Redesigning an antibody Fv against a DUF2218 protein

The target is the DUF2218 domain-containing protein of Terasakiella pusilla.

Target (residues unprefixed): MIGCHAIVKTEQASKYLQQLCKHFSHKIEVEYTPTAGLIKFPPAFCELKATPDSLTFYFETESTENQKVYQDVLESHLVRFAHKETLSFVWKEGAV

Starting Fv (heavy chain H:, light chain L:, each numbered sequentially): VH: EVQLVESGGVVVQPGGSLRLSCAASGFTFSDYNMSWVRQAPGKGLEWVSLIRSKGNKTYYADSVKGRFTISRDNSKNSLYLQMSSLRAEDTALYYCASWLWNFDDPPYSYIVVWGKGTTVTVSS VL: DIQMTQSPSSLSASVGDRVTITCQASQVIDLDLNWYQQKPGKAPKLLIYDVISLQTGVPSRFSGSGSGTDFTFTISSLQPEDIATYYCQQDDKKGWTFGPGTKVDIK

Predicted structure:
């Protein structure tokens, strides 16, 4: 398993965390609170953390090819929730 | 390789009871929520019930609430629907179905797996 | 509970025609709207999930759009193999809701 992360600056972090987790929970296993989330994409998973000014993603996946797939999935969903702002994603290897 | 196989559908009298089963294979059953969906002859799809992956939460359509009970046994990869107080309008083909995350080839995506269905006929 | 409606209930069109089906939810839904194709005697087949996402192996002539309560499914150029009934479906962790379906035939 290999890790990657992104820190997205936004004052709506908790809102987006909950929207993402609620959406995926309709189909797959998800656990979340207003400030922390875990989305299981077997065999991979994504951890989310919300602060007042950032939303942090940490992914563990089986390959770098799969990392891009999961990154694209999360970005496309988050962009569709973020109607009133443009979000910037910079993915880096490893944990935060 | 991913399969859902329903069984237990028969002809039953109004007021009767019946238990449907759904056997799952080819995926980690305990990771996924499961649904029952039915379709009356010549009619549309009607969702019946959903059970969360851990079995700790269940939900029902209003038309079956109080009469049907969904359950699962994750050790046997099995989903069940216990039906009671059956009515003529419960006559239908009953499917089990699930959303899965498919990893066979990139780009990876959701899939929905359906069984072939099992027919319940409620007839006096 | 969310109620779903579809329009039209049925239609006939010629091969090559653009076909449009609409679906309306009784409440605002975010991304949780899917489209299924069902042929007689077969289980439903997922075509589009999360409003716009094409399922693997589904031809690009199928598309989805919409937001809020109003959603649209389009076949850009109807083919003979597209004769089927099409359902919209809202999914939620507490259950699903299907629209009543739209039967599509070839003239």
């Amino acid at each position: 398993m290999i890790g990657c992360h992104a820190i997205v600056k936004t004052e709506q972090a908790s809102k987006y965390l909950q929207q993402l987790c609620k959406h995926f929970s309709h189909k797959i296993e998800v656990e979340y609170t207003p400030t922390a989330g875990l989305i299981k994409f077997p065999p991979a998973f994504c951890e989310l953390k919300a602060t007042p000014d950032s939303l942090t993603f940490y992914f563990e996946t089986e390959s770098t090819e799969n990392q891009k797939v999961y990154q694209d999935v999360l970005e496309s969903h988050l962009v569709r929730f973020a109607h009133k702002e443009t979000l910037s994603f910079v993915w880096k290897e490893g944990a935060v | 390789e991913v399969q859902l196989v329903e069984s237990g559908g028969v002809v039953v009298q109004p007021g009767g009871s019946l238990r449907l089963s759904c056997a799952a294979s080819g995926f980690t059953f305990s990771d996924y929520n499961m649904s029952w969906v039915r379709q009356a002859p010549g009619k549309g799809l009607e969702w019946v019930s959903l059970i969360r992956s851990k079995g700790n939460k269940t939900y029902y359509a209003d038309s079956v609430k109080g009469r049907f009970t969904i359950s699962r046994d994750n050790s046997k990869n099995s989903l069940y629907l216990q039906m009671s107080s059956l009515r003529a309008e419960d006559t239908a083909l009953y499917y089990c179905a699930s959303w899965l995350w498919n990893f066979d080839d990139p780009p990876y995506s959701y899939i929905v797996v359906w069984g072939k269905g099992t027919t319940v006929t409620v007839s006096s | 509970d969310i109620q779903m409606t579809q329009s039209p209930s049925s239609l006939s069109a010629s091969v090559g025609d653009r076909v449009t089906i609409t679906c309306q939810a009784s409440q605002v839904i975010d991304l949780d709207l899917n489209w299924y194709q069902q042929k007689p005697g077969k289980a439903p087949k997922l075509l589009i999930y999360d409003v716009i996402s094409l399922q693997t192996g589904v031809p690009s002539r199928f598309s989805g759009s919409g937001s809020g309560t109003d959603f649209t499914f389009t076949i850009s150029s109807l083919q003979p193999e597209d004769i089927a009934t099409y359902y919209c479906q809202q999914d939620d962790k507490k259950g699903w809701t299907f629209g009543p379906g739209t039967k599509v035939d070839i003239k």

All structures here are predicted, and every outcome is computed from them rather than measured.

The first mutant combines H:L100S, H:Y110W and L:K93E. H:L100 has no steady target contact, H:Y110 rests against F24 and K27, and L:K93 against S25 and H26. The predicted gain is large, and this becomes the working design. H:W110 additionally reaches I28 and F41, while H:S100 stays free and L:E93 only grazes the target. The broader ring probably covers this hydrophobic patch better, though its effect is not isolated.

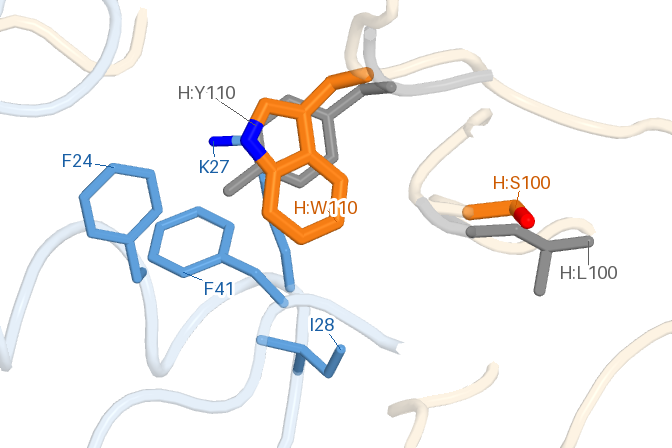
H:Y110W and H:L100S, with old side chains gray, new ones orange, and target F24, K27, I28 and F41 blue. Only one of the repeated predictions is pictured each time, with dashes for its possible hydrogen bonds; the discussion ignores those that don't recur across predictions.

Next come H:K54D and L:D32L. H:K54 forms salt bridges with E29 and E31; L:D32 hydrogen-bonds to H23 and H26 and pairs with K27. The mutant underperforms badly in silico. It cannot be placed reliably, but an aspartate facing two glutamates would plausibly be repelled.

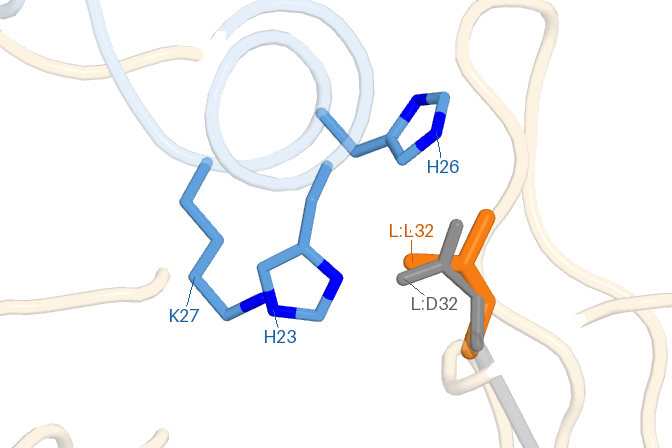
L:D32L with target H23, H26 and K27.

H:D31E, H:K54F and L:E93D alter, respectively, a partner of E29 and K40, the same lysine, and a residue grazing K22 and H26. A predicted loss follows. H:E31 lies near the like-charged E29, which H:F54 only brushes, so poorer charge matching is the likely cause.

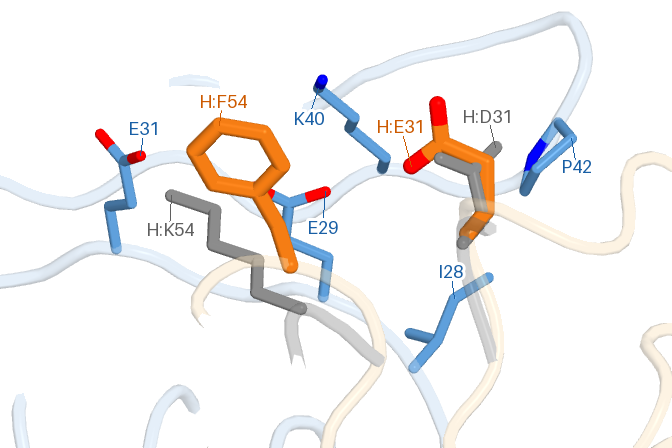
H:D31E and H:K54F with target E29, E31, K40 and P42.

Another mutant carries H:W101Y, H:D105K and H:W110L. H:W101 contacts F41, V69, Y70 and V73, H:D105 has no steady partner, and H:W110 covers its patch. It underperforms in silico. H:Y101 retains only F41 and H:L110 only F24, suggesting that too little nonpolar surface is buried.

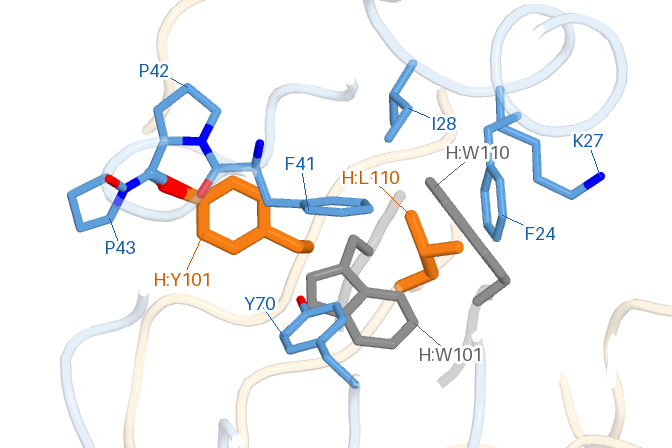
H:W101Y and H:W110L with target F24, I28, F41 and Y70.

H:K54N and H:W99E replace the lysine paired with E29 and E31 and a tryptophan lying against K27. The predicted loss is large. No dependable pose emerges to explain it, though losing both salt bridges and aromatic packing could be responsible.

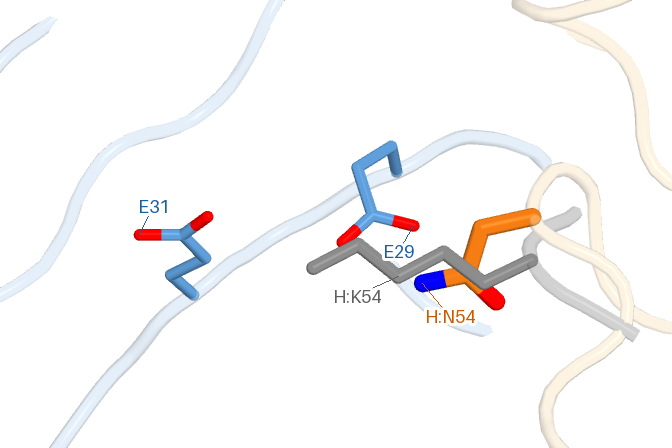
H:K54N, overlaid on the earlier pose, with target E29 and E31.

H:F103L and L:D32A change a ring resting on P42 and P43 and the aspartate serving H23, H26 and K27. The prediction is essentially unchanged, so the working design stays. H:L103 keeps P43, and L:A32 skims the histidines. The polar bonds of L:D32 seem dispensable, which casts more suspicion on H:K54D earlier.

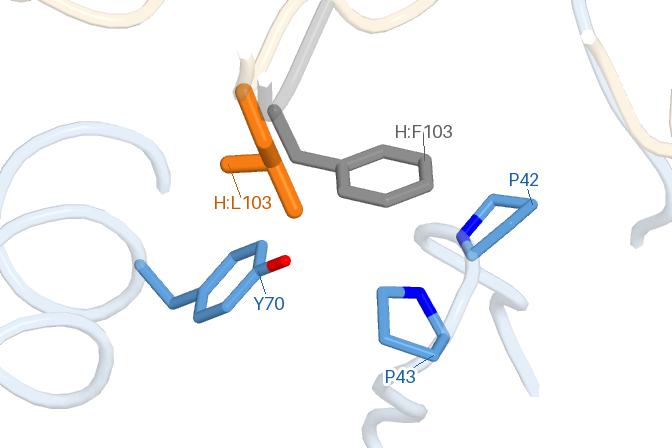
H:F103L with target P42, P43 and Y70.

H:D31R and H:R52K follow. H:D31 bonds to the E29 backbone and pairs with K40, while H:R52 bonds to the S25 backbone. This mutant performs comparably in silico and is not kept. Both backbone bonds survive, and H:R31 pairs with E29, perhaps trading one salt bridge for another.

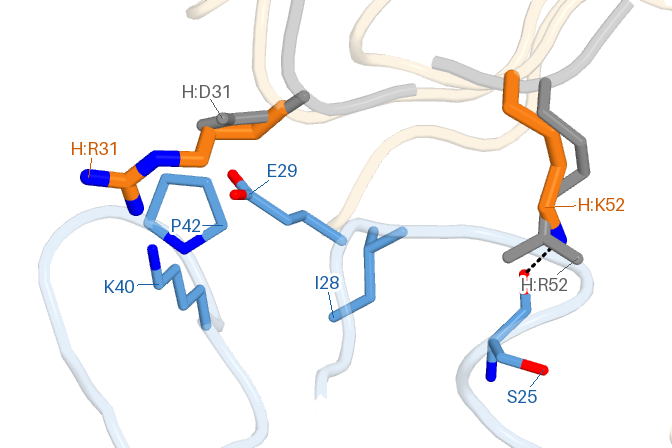
H:D31R and H:R52K with target S25, E29, K40 and P42.

In H:Y32L, H:W101F and L:D91E, the original residues touch I28, the patch around Y70, and H26 and K27, respectively. The result is a predicted loss. H:L32 loses steady contact and H:F101 merely grazes V73, whereas L:E91 keeps the K27 salt bridge. Reduced heavy-chain packing seems the likelier cause.

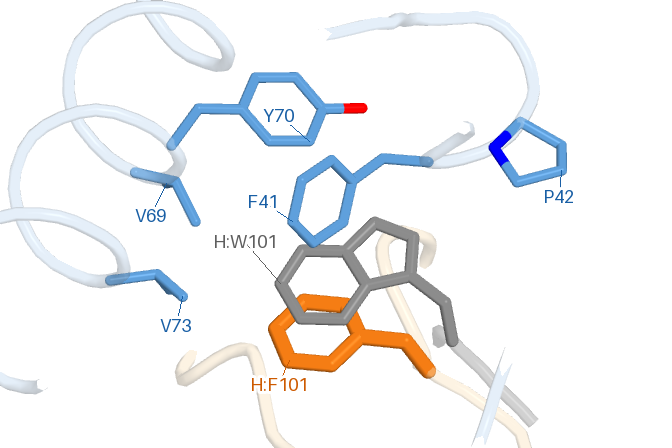
H:W101F with target F41, V69, Y70 and V73.

L:D91E is now paired with L:D92Y. L:D91 bonds to H26 and K27, while L:D92 hardly reaches H26. The mutant outperforms the working design in silico and replaces it. L:E91 preserves its bonds, and L:Y92 lies against K22 while making backbone hydrogen bonds to K22 and H26. An aromatic ring suits the hydrocarbon stem of lysine, which may explain the gain.

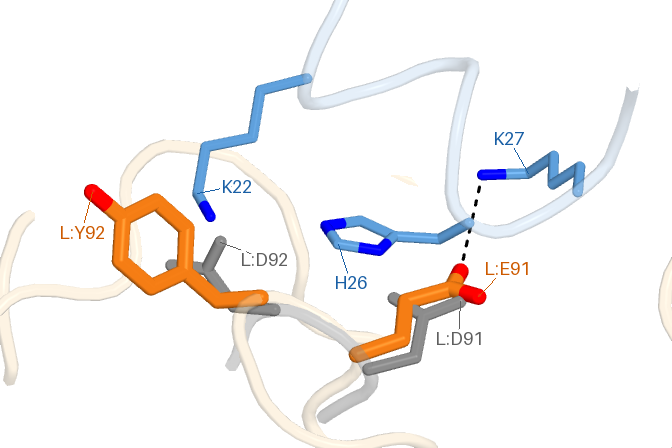
L:D91E and L:D92Y with target K22, H26 and K27.

H:W101Y and H:W110Y exchange two tryptophans, the first now touching V69 and hydrogen-bonding to Y70, the second covering F24, K27, I28 and F41. A large predicted loss results. Both tyrosines make only glancing contacts, so shrinking the rings together probably loosens the heavy-chain CDR3 loop's hold.

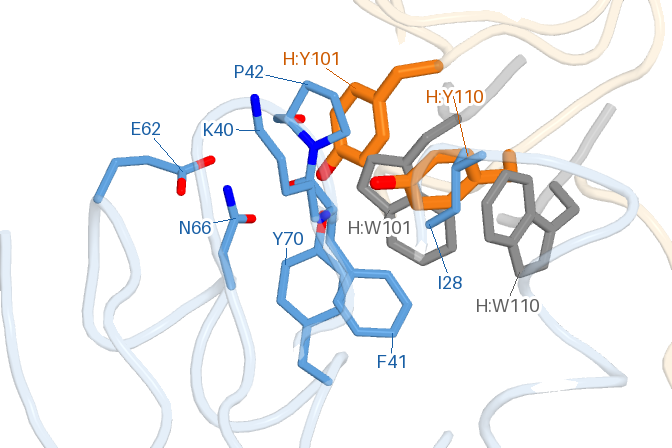
H:W110Y and H:W101Y with target I28, F41, P42 and Y70.

H:W110Y with L:Y92D replaces the ring over the F24 patch and the ring against K22. This pair underperforms in silico. H:Y110 keeps F24 and K27 but misses I28 and F41, and L:D92 lets go of K22. New salt bridges to K27 elsewhere apparently fail to compensate.

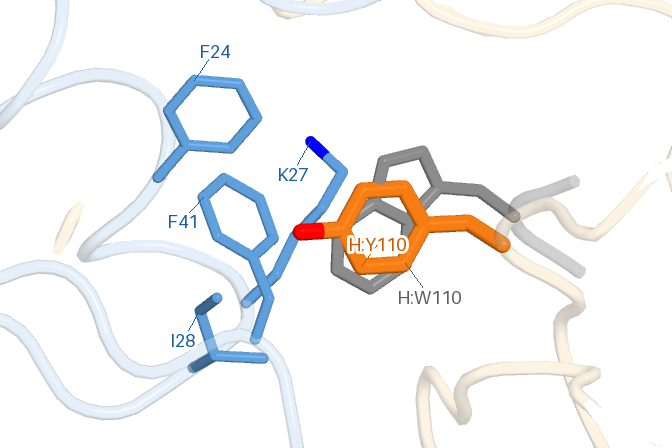
H:W110Y with target F24, K27, I28 and F41.

H:W101Y with L:Y92D changes the partner of V69 and Y70 and that of K22 and H26. Here the predicted loss is large. Both new residues only skim the target, and L:E91 loses its bond to H26, suggesting that two separate parts of the interface weaken together.

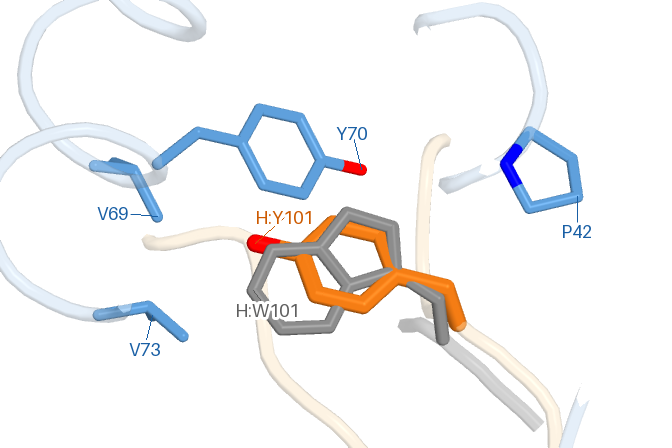
H:W101Y with target P42, V69, Y70 and V73.

H:W101Y is then combined with H:I111S. The tryptophan contacts V69 and Y70, while the isoleucine has no steady target partner. The mutant shows a predicted gain and becomes the working design. H:Y101 now sits against F41, P42 and Y70, hydrogen-bonding to the last. Tyrosine's fit evidently depends on context: H:W110 and L:Y92 are both present, and H:S111 may let the loop settle differently.

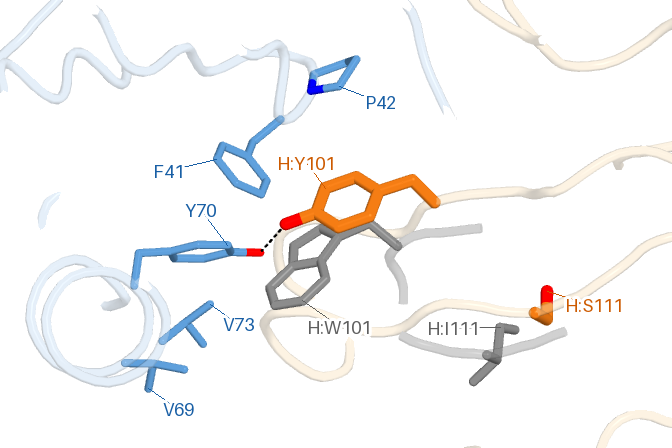
H:W101Y and H:I111S with target F41, P42 and Y70.

H:Y32R and H:Y101F replace a ring touching I28 and the tyrosine just installed against F41, P42 and Y70. This mutant outperforms the working design in silico, and both replacements are kept. H:R32 makes no steady contact, H:F101 takes over I28, H:P107 gains Y70, and H:R52 pairs with E29. The benefit may come from this rearrangement, since the replaced residues' own contacts do not explain it.

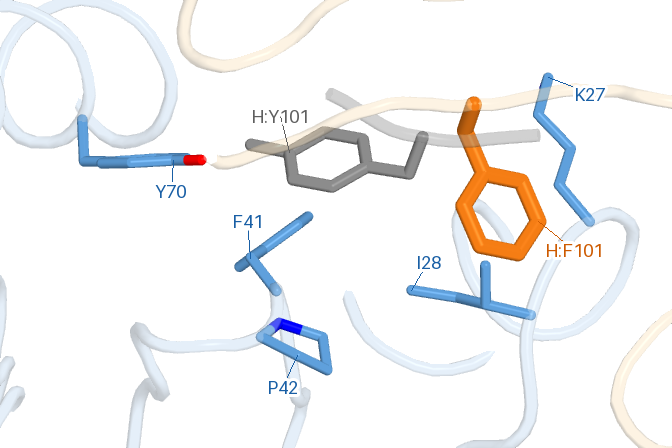
H:Y101F with target I28, F41, P42 and Y70.

H:W99V, H:D104L and H:P107Y all fall in the heavy-chain CDR3. H:W99 touches K27, H:D104 touches P43 near the like-charged E62, and H:P107 meets N66, V69 and Y70. The mutant underperforms sharply in silico. H:V99 keeps K27 and H:L104 reaches N66 and Y70, but H:Y107 has no steady contact, and H:R52 and H:S53 lose their bonds to E29. Removing the rigid proline may reshape the loop.

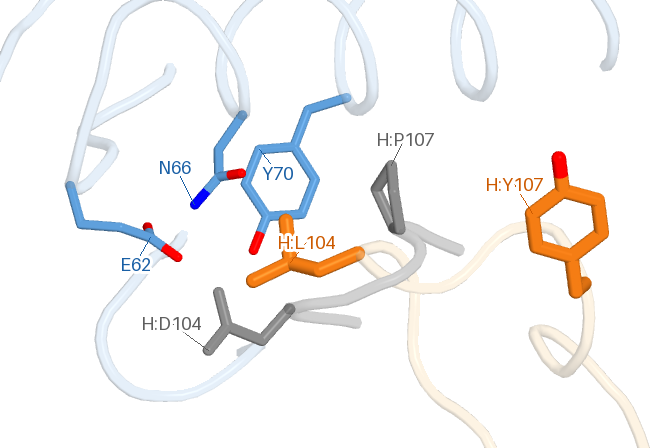
H:D104L and H:P107Y, with the old binder overlaid on the new pose, beside target E62, N66 and Y70.

L:L31E and L:Y92D replace a leucine nestled against H77, R80 and F81 and the tyrosine at K22 and H26. They bring a large predicted loss. The pose shifts, with L:E31 just brushing R80 and L:D92 just brushing H26. Despite the nearby positive charges, these sites appear to prefer packing to added carboxylates.

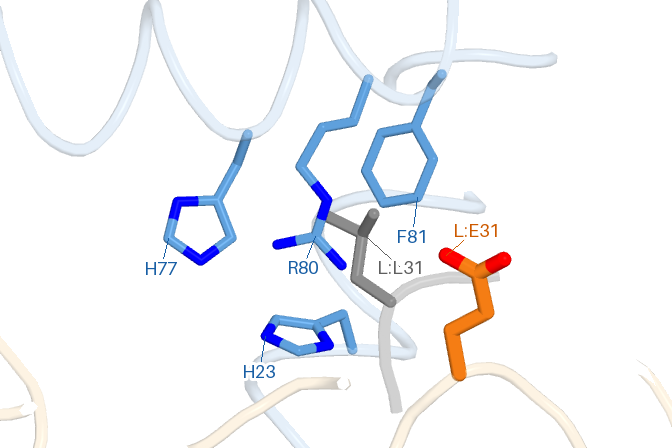
L:L31E with target H23, H77, R80 and F81.

The best design overall carries H:Y32R, H:L100S, H:W101F, H:Y110W, H:I111S, L:D91E, L:D92Y and L:K93E. It shows a large predicted gain over the start and a confidently modelled interface.

Final Fv: VH: EVQLVESGGVVVQPGGSLRLSCAASGFTFSDRNMSWVRQAPGKGLEWVSLIRSKGNKTYYADSVKGRFTISRDNSKNSLYLQMSSLRAEDTALYYCASWSFNFDDPPYSWSVVWGKGTTVTVSS VL: DIQMTQSPSSLSASVGDRVTITCQASQVIDLDLNWYQQKPGKAPKLLIYDVISLQTGVPSRFSGSGSGTDFTFTISSLQPEDIATYYCQQEYEKGWTFGPGTKVDIK

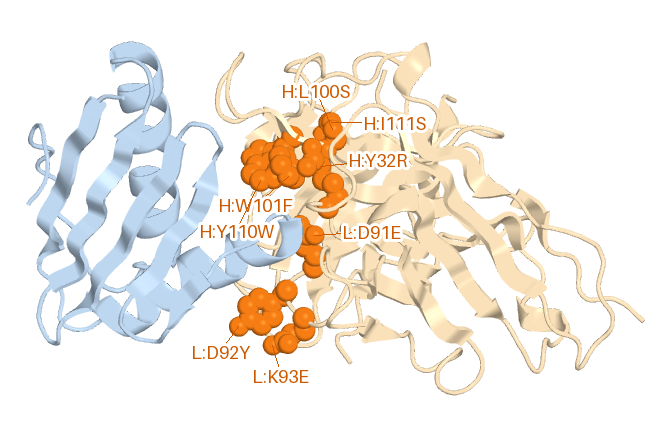
The final complex, with the target pale blue, the binder pale orange, and side chains differing from the start as orange spheres.

The predictions favor broad nonpolar contact bordered by polar bonds. They prefer tryptophan at H:110 over F24, K27 and I28, tyrosine at L:92 against K22, and leucine at L:31 against H77, R80 and F81. H:W99, H:F103, H:P107 and H:Y108 extend the packing, while H:101 accepts different aromatic rings depending on its surroundings. Acidic L:D50 and L:E91 meet K27, L:E93 meets K22, and basic H:R52 meets E29.

H:31 and L:32 appear more tolerant. The predictions disfavor smaller side chains at H:110, acids at L:31 or L:92, and the tested combinations that remove H:W99, H:P107 or H:K54, although that lysine is not among the final contacts. Because every mutant carries several replacements, these preferences remain inferences from combinations.